Tuning a nanobody against ribonuclease P subunit p20

A tyrosine on a strand of ribonuclease P protein subunit p20 from Anaeramoeba offered a binder an aromatic surface, with a histidine-bearing loop and several basic side chains nearby. This site was the target of a 125-residue nanobody. All structures and binding effects described here were predicted by computer, and none was measured in a laboratory.

Target sequence: MNLSNYNFVKRVPVHPKSNKNDIYVCSKNSINSLMKRAIKLFDSGVFQIKIHALGYSINKAIEFALLLQEKYLNNLEVSPTTSSEELFDEYQPIEDGLEPISQTRVNSSIHILITRKKD

Starting nanobody: QVQLVESGGGSVQAGGSLRLSCVASGDTDFTLSYGWFRQAPGKEREGVAALDLFFDMTYYADSVKGRFTVSLDNAKNTVYLQMNSLKPEDTALYYCAANLYLPRDLLGPDEYSYWGQGTQVTVSA

In silico complex, binder last:
């Protein structure tokens, strides 16, 4: 594919609007800071949180969820779901007469629903 | 609570360059997006450039693509806007903004919760 006649444009994946109960794990986050955030949410009366991670951050998200479960003496219901996120790369033609080219990249994701058990 | 302090504004001739800095402090560990916005007198505040830290993507207004570059230094909690090939039309008060949630429109000012006080950029012909 000859891309010299195109401009590259990244596109944001379509996603629901997030809220305070969604914890998005990025490379910059430490496990300690994630734990503090989750504990603060549970202490404020939140009974359910969802942890989101992409690619290399998936391992950190799993470690976070397991440490949280250990802290609450396994009194949390942990429900992981895996998915794929499509990232859209678009090449817009510089010249008339060319059609736009779209390419999709896929990155693995995990979404971990954590719910406080009654009793 | 995130506090944002911009710096680096000033006066420059058309064709010149400036680098804006935005130092973030407070509860920055969970910031998911940073944005640069600008407002010229009598105009609406408009998005210029933004970082999505979850999907690791950058976004630019069409009017600045190829001229402006947004970046983040995590170690310093500092967001930069490198502005090259400046035009008189770029004259505005530039604001840094941050959000702890994923905005649907990263260049939409209504999506951002935390704002700096702004730094003036003036580009003379």
């Amino acid at each position: 594919m000859n891309l010299s006649n195109y401009n590259f444009v990244k596109r944001v994946p379509v996603h629901p609007k997030s809220n305070k109960n969604d914890i998005y794990v990025c490379s910059k986050n430490s496990i300690n800071s994630l734990m503090k955030r989750a504990i603060k949410l549970f202490d404020s009366g939140v009974f359910q949180i969802k942890i989101h991670a992409l690619g290399y951050s998936i391992n950190k998200a799993i470690e976070f969820a397991l440490l949280l479960q250990e802290k609450y003496l396994n009194n949390l219901e942990v429900s992981p779901t895996t998915s794929s996120e499509e990232l859209f790369d678009e090449y817009q033609p510089i010249e008339d007469g060319l059609e736009p080219i779209s390419q999709t990249r896929v990155n693995s994701s995990i979404h971990i629903l954590i719910t406080r058990k009654k009793d | 609570q995130v506090q944002l302090v911009e710096s680096g504004g000033g006066s420059v001739q058309a064709g010149g360059s400036l680098r804006l800095s935005c130092v973030a402090s407070g509860d920055t560990d969970f910031t998911l997006s940073y944005g640069w916005f600008r407002q010229a007198p009598g105009k609406e505040r408009e998005g210029v450039a933004a970082l999505d830290l979850f999907f690791d993507m950058t976004y630019y207004a069409d009017s600045v693509k190829g001229r402006f570059t947004v970046s983040l230094d995590n170690a310093k909690n500092t967001v930069y806007l490198q502005m090259n090939s400046l035009k008189p039309e770029d004259t505005a008060l530039y604001y840094c903004a941050a959000n702890l949630y994923l905005p649907r429109d990263l260049l939409g000012p209504d999506e951002y919760s935390y704002w700096g006080q702004g730094t003036q950029v003036t580009v003379s012909a």

Residues are numbered sequentially along each chain, without an antibody numbering scheme. In the starting model, the nanobody's Leu32 (CDR1), Phe54 (CDR2) and Leu102 (CDR3) surrounded that tyrosine, target Tyr24. Every mutation below was made in the nanobody, and each variant was compared with the parent sequence, meaning the best design up to that point.

The first variant, L32F in CDR1 with L53F in CDR2, was predicted to weaken binding. Phe32 kept the contact with target Tyr24 and reached Cys26, while Phe53 pressed against target Cys26 and Lys28, which the leucine had only grazed. However, binder Thr31 lost its backbone hydrogen bond to target Lys28, and binder Leu106 left target Val12. The larger rings may have displaced their neighbours.

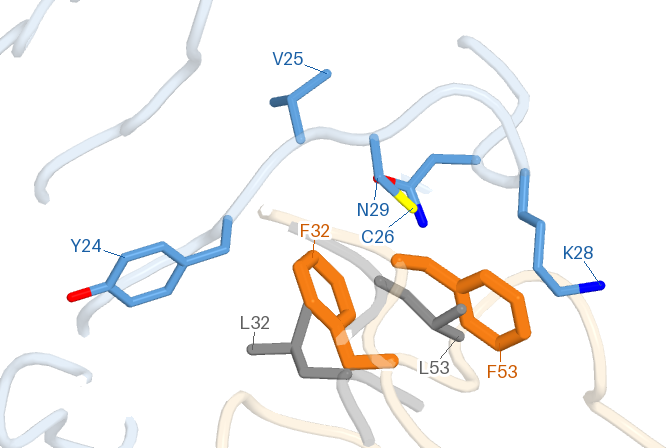
L32F and L53F near target Tyr24, Cys26 and Lys28, with old side chains gray, new ones orange and target residues blue. Throughout, dashed lines are the polar contacts of just the one model drawn; the text follows the consensus of the predictions, so the two can differ.

Combining T31Y and L32M in CDR1 with L53V and F54M in CDR2 greatly weakened predicted binding. No reliable pose emerged, so the new contacts could not be read. Binder Phe54 had rested against target Tyr24, Cys26, His52, Ala53 and Leu54, and a flexible methionine may have filled that space poorly, although any of the mutations could have contributed.

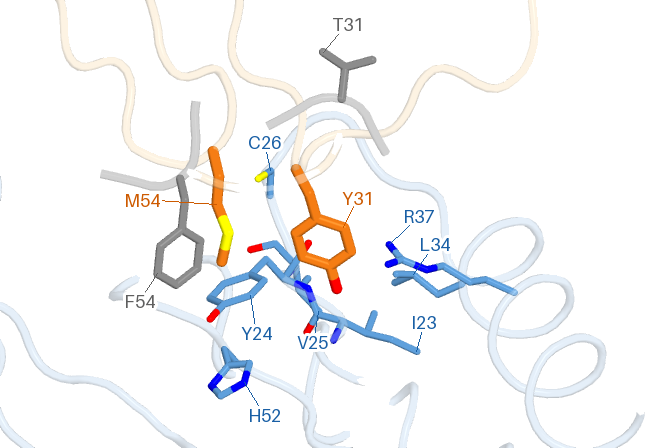
F54M and T31Y, laid onto the parent's pose, near target Tyr24, Cys26, Arg37 and His52.

T31F in CDR1 with Y59W in CDR2 left predicted binding about the same. Phe31 retained the hydrogen bond to target Lys28, which used the backbone and so did not require threonine. Trp59 gave up the tyrosine's contact with target Val12 and only brushed Lys10. The parent was kept.

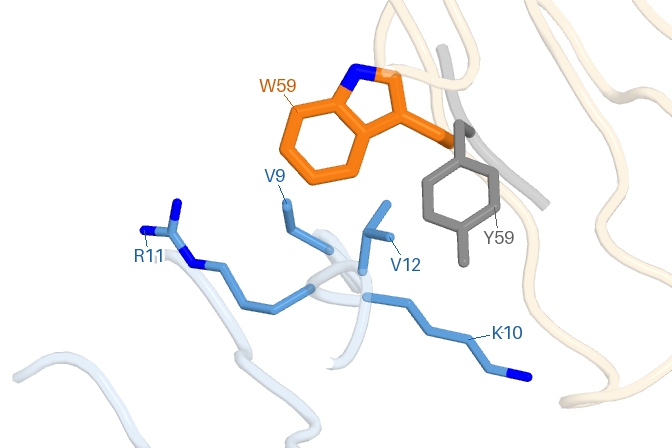
Y59W beside target Val9, Lys10, Arg11 and Val12.

F55Y in CDR2 with R104Q in CDR3 was predicted to strengthen binding. Tyr55 lay against target Pro13, His15 and Leu54, just as phenylalanine had. Gln104 settled against target Lys17, which the arginine had scarcely reached. Removing a positive charge beside a lysine may have eased repulsion, but the two mutations were not tested separately. This variant became the parent sequence.

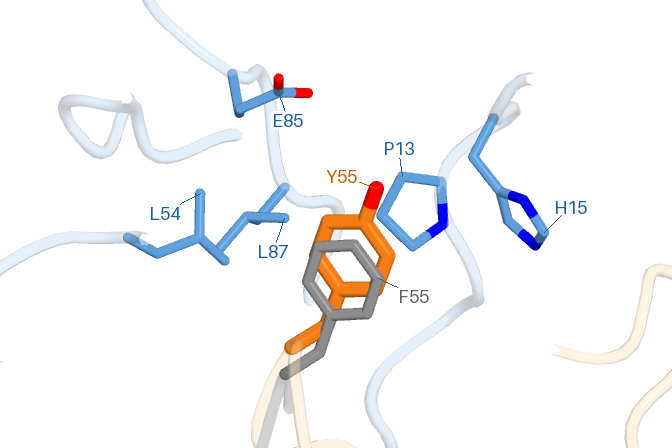
F55Y among target Pro13, His15, Leu54, Glu85 and Leu87.

Predicted binding fell sharply with F30L in CDR1 and F54D, Y55N and Y59D in CDR2, and the nanobody could not be placed with confidence. Binder Phe30 had covered the target helix around Ser33 and Arg37, while the CDR2 rings had covered patches around target Tyr24, Pro13 and Val12. Putting small polar groups against such surfaces probably sacrificed much hydrophobic burial.

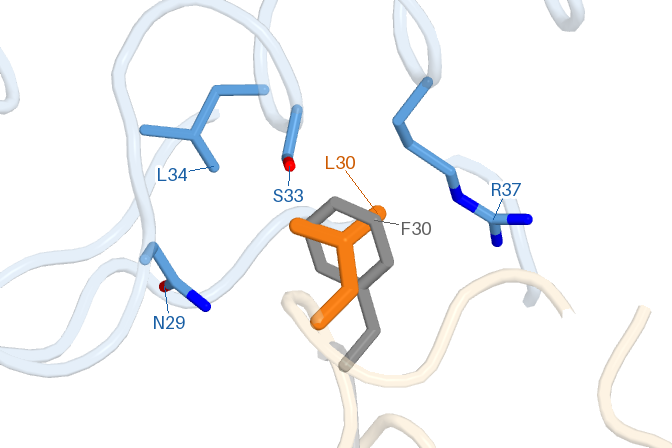
F30L beside target Asn29, Ser33, Leu34 and Arg37.

A variant carrying T28Y and F30D in CDR1, M57S in CDR2 and P103I in CDR3 was predicted to strengthen binding. Tyr28 preserved the backbone bond to target Lys28. Asp30 touched only target Arg37, covering less than phenylalanine had but bringing a complementary charge. Ser57 traded the methionine's contacts with target Val12 and Pro13 for a hydrogen bond to the Lys10 backbone, while Ile103 lost the proline's backbone bond to target His15. The new polar pairings may have outweighed the losses, though no mutation could be credited alone. All four entered the parent sequence.

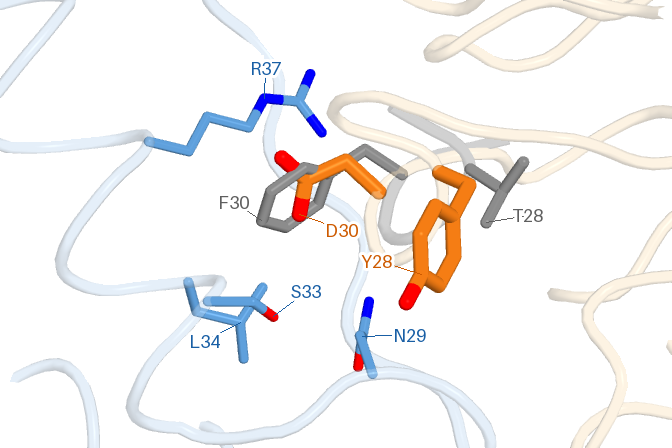
F30D and T28Y near target Asn29, Ser33, Leu34 and Arg37.

The CDR2 pair L53I and F54L was predicted to weaken binding severely. Ile53 still met target Lys28, but the leucine at binder position 54 held only target Tyr24, losing the phenylalanine's contacts with target His52, Ala53 and Leu54. Binder Gln104 also lost a hydrogen bond to the target Pro13 backbone. The likeliest reading was that this patch needed the reach and flat face of a ring, beyond simple hydrophobicity.

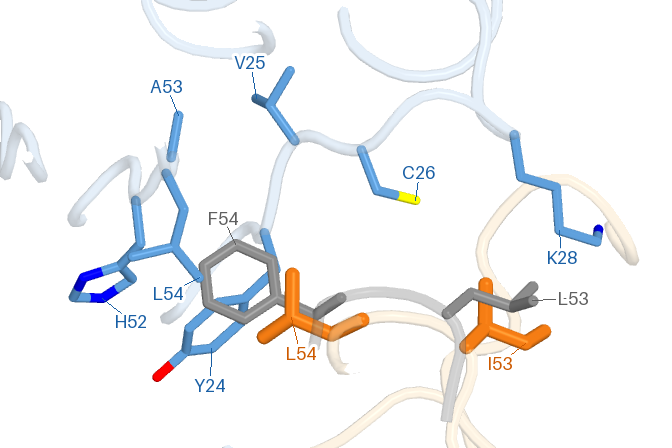
F54L and L53I near target Tyr24, Lys28, His52, Ala53 and Leu54.

D52N and Y59N, both in CDR2, made little difference to predicted binding. Asn52 loosened the aspartate's contact with target Val12, and Asn59 lost the tyrosine's packing on target Arg11 and Val12, along with its hydrogen bond. Meanwhile, binder Ser57 and Thr58 gained bonds to the backbone of target Arg11 and Lys10, respectively, which may have compensated. Neither mutation was retained.

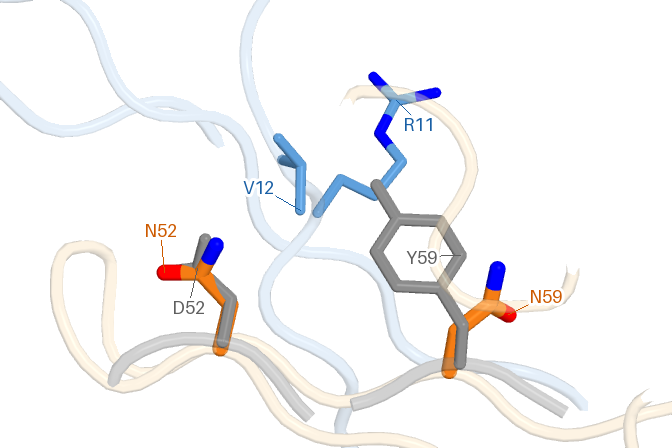
Y59N and D52N beside target Arg11 and Val12.

With D56R in CDR2 and I103V in CDR3, binding was predicted to weaken. Asp56 had formed a salt bridge with target Lys10, whereas arginine hardly touched it and brought a like charge. Val103 recovered the backbone bond to target His15, and binder Asp30 formed a salt bridge with target Arg37. The charge reversal plausibly cost more than these gains returned.

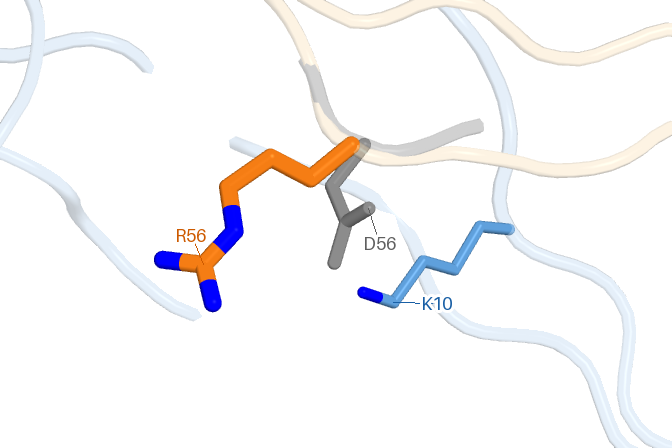
D56R beside target Lys10.

D27W and L32Y in CDR1, S57P in CDR2 and Y101P in CDR3 together produced a large predicted loss of binding. Trp27 made firmer contact with target Lys40, and Tyr32 added hydrogen bonds to target Arg37 and the Tyr24 backbone. Pro57, however, lacked the serine's bond to target Lys10, and Pro101 no longer reached target Lys20. Prolines restrict the backbone and may have strained the loops, but the contacts alone did not explain so large a drop.

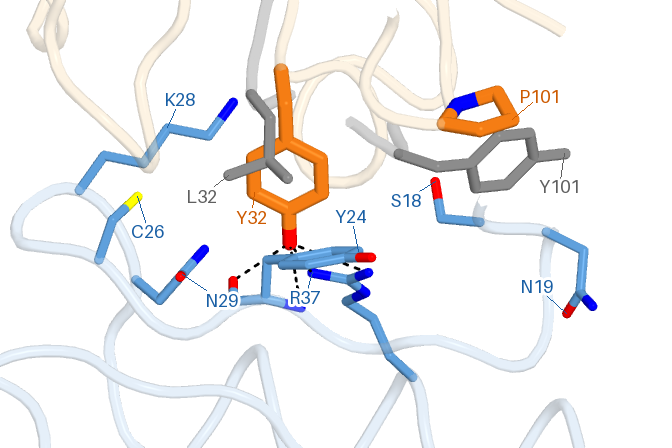
L32Y and Y101P near target Ser18, Asn19, Tyr24 and Arg37.

Predicted binding was essentially unchanged by Y28F in CDR1 with Y59R in CDR2. Phe28 kept the backbone bond to target Lys28, suggesting that the tyrosine hydroxyl mattered little. Arg59 made no lasting contact in place of the tyrosine's hold on target Arg11 and Val12, so that ring again appeared dispensable. The parent stayed as it was.

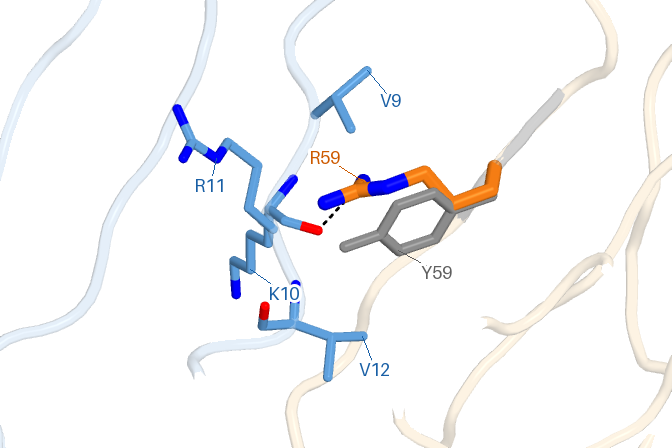
Y59R beside target Val9, Lys10, Arg11 and Val12.

S33A in CDR1, Y55F in CDR2, and Y101D and Q104R in CDR3 were together predicted to weaken binding. Binder position 33 stayed clear of the target. Phe55 gained target His15 but lost Val12 and Leu87, and Asp101 left the target's Ser18 to Lys20 segment for a salt bridge with Arg37. Arg104 lay against target Lys17 without the glutamine's hydrogen bonds to the Pro13 and His15 backbone. The new salt bridge apparently could not offset the combined losses.

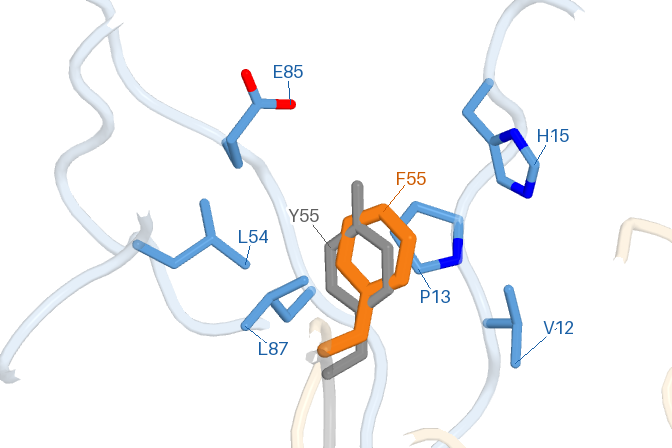
Y55F among target Val12, Pro13, His15, Leu54 and Leu87.

Restoring two original phenylalanines, through D30F in CDR1 and Y55F in CDR2, also weakened predicted binding. Phe30 spread over target Ser33, Leu34 and Arg37 but offered the arginine no opposite charge. Phe55 again gained target His15 and lost Leu87, and binder Ser57 lost its bond to target Lys10. Charge at position 30, reach at position 55, or both may have mattered more than the added packing.

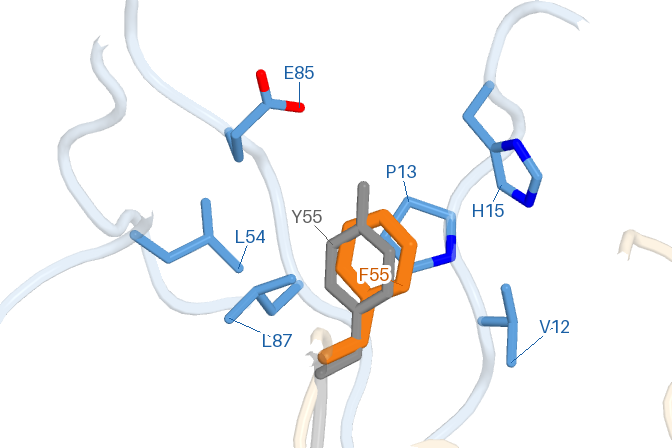
Y55F near target Pro13, His15, Leu54, Glu85 and Leu87.

The variant with D27S and Y28L in CDR1 and L100Y and L102A in CDR3 was predicted to weaken binding greatly. Ser27 and Tyr100 lost marginal contacts with target Lys40 and Arg37, respectively, while Leu28 kept the backbone bond to target Lys28. Ala102 still touched target His15 and Tyr24 and bonded to Ser18, but a methyl group buries far less surface than leucine. That may have left a cavity. Binder Ser57 and Tyr59 also lost their bonds to the target backbone.

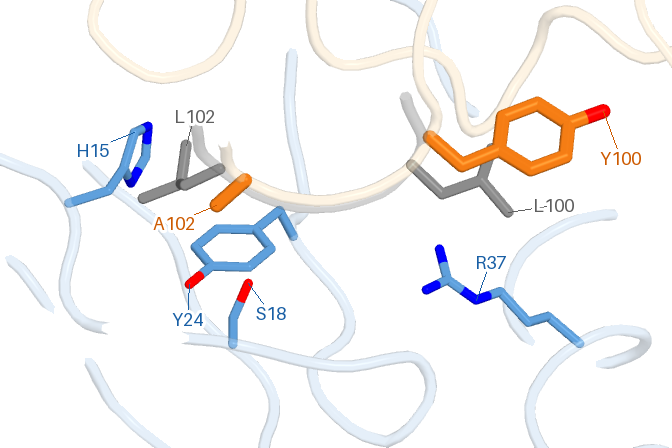
L102A and L100Y near target His15, Ser18, Tyr24 and Arg37.

T31V in CDR1, Y59N in CDR2, and G108N and S113A in CDR3 were jointly predicted to strengthen binding. None of the new side chains held the target steadily, and Asn59 again surrendered the tyrosine's contacts with target Arg11 and Val12. Binder Ser57 gained a bond to the target Arg11 backbone and contact with Val12, while binder Tyr55 reached target His15. The benefit may have come indirectly through loop shape, since the contacts gave no clear cause. This became the parent sequence.

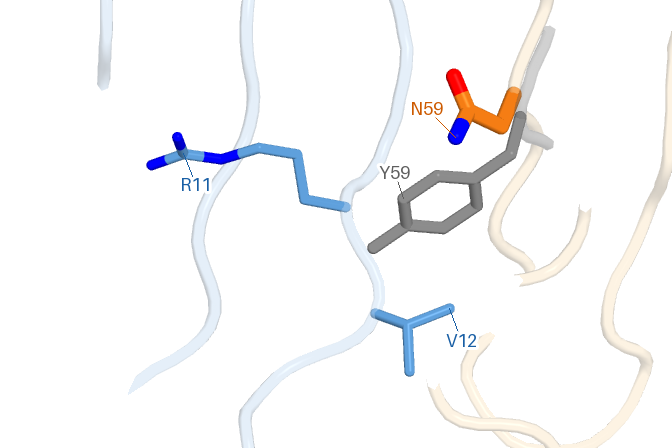
Y59N beside target Arg11 and Val12.

Adding Y55W in CDR2 and N99T in CDR3 was predicted to strengthen binding further. Trp55 kept the tyrosine's contacts with target Pro13, His15, Leu54 and Leu87 and extended to Glu85. Position 99 had no steady target contact before or after, and binder Tyr101 slipped off target Lys20. The broader indole ring was the more evident explanation, although an indirect effect of Thr99 remained possible. Both mutations were kept.

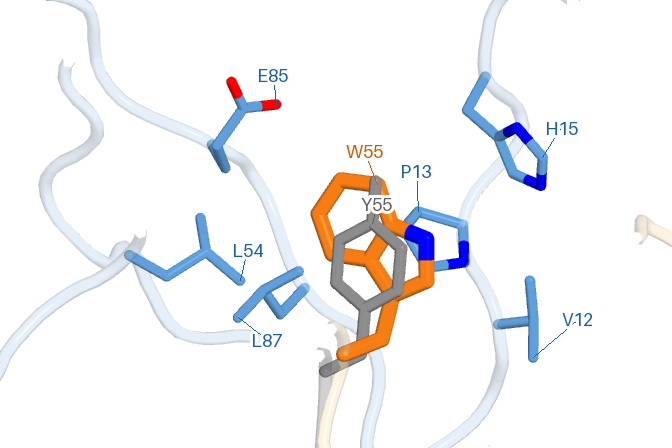
Y55W among target Pro13, His15, Leu54, Glu85 and Leu87.

That variant was the best overall, with a confidently modelled interface and much stronger predicted binding than the starting nanobody. It carried T28Y, F30D, T31V, F55W, M57S, Y59N, N99T, P103I, R104Q, G108N and S113A.

Final nanobody: QVQLVESGGGSVQAGGSLRLSCVASGDYDDVLSYGWFRQAPGKEREGVAALDLFWDSTNYADSVKGRFTVSLDNAKNTVYLQMNSLKPEDTALYYCAATLYLIQDLLNPDEYAYWGQGTQVTVSA

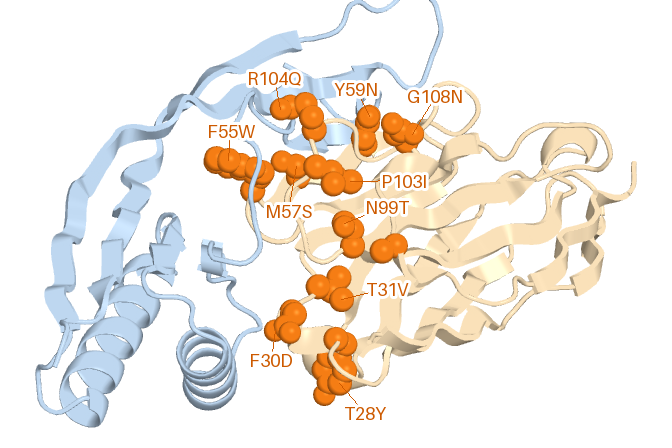
The final complex, with the target pale blue, the nanobody pale orange and side chains that differ from the start as orange spheres.

For this target, the predictions favored a hydrophobic centre built from binder Phe54 against target Tyr24, His52, Ala53 and Leu54, with leucines at binder positions 32 and 102 also meeting Tyr24. Beside it, they favored a large aromatic at binder position 55, with tryptophan spanning target Pro13, His15 and Leu87.

Around that centre, the favored side chains were acidic or neutral and polar. Binder Asp30 and Asp56 formed salt bridges with target Arg37 and Lys10, Ser57 bonded to the backbone of target Lys10 and Arg11, and Gln104 to that of target Pro13 and His15. Binder positions 28 and 31 bonded through their backbones and accepted varied side chains, and position 59 did not need a ring.

Although the mutations were always tested in groups, the predictions argued against replacing Phe54 with a non-aromatic residue, shrinking Leu102, crowding position 32 with a ring, introducing prolines at 57 and 101 together, or placing arginine at 56 or 104, where it faced the target's lysines.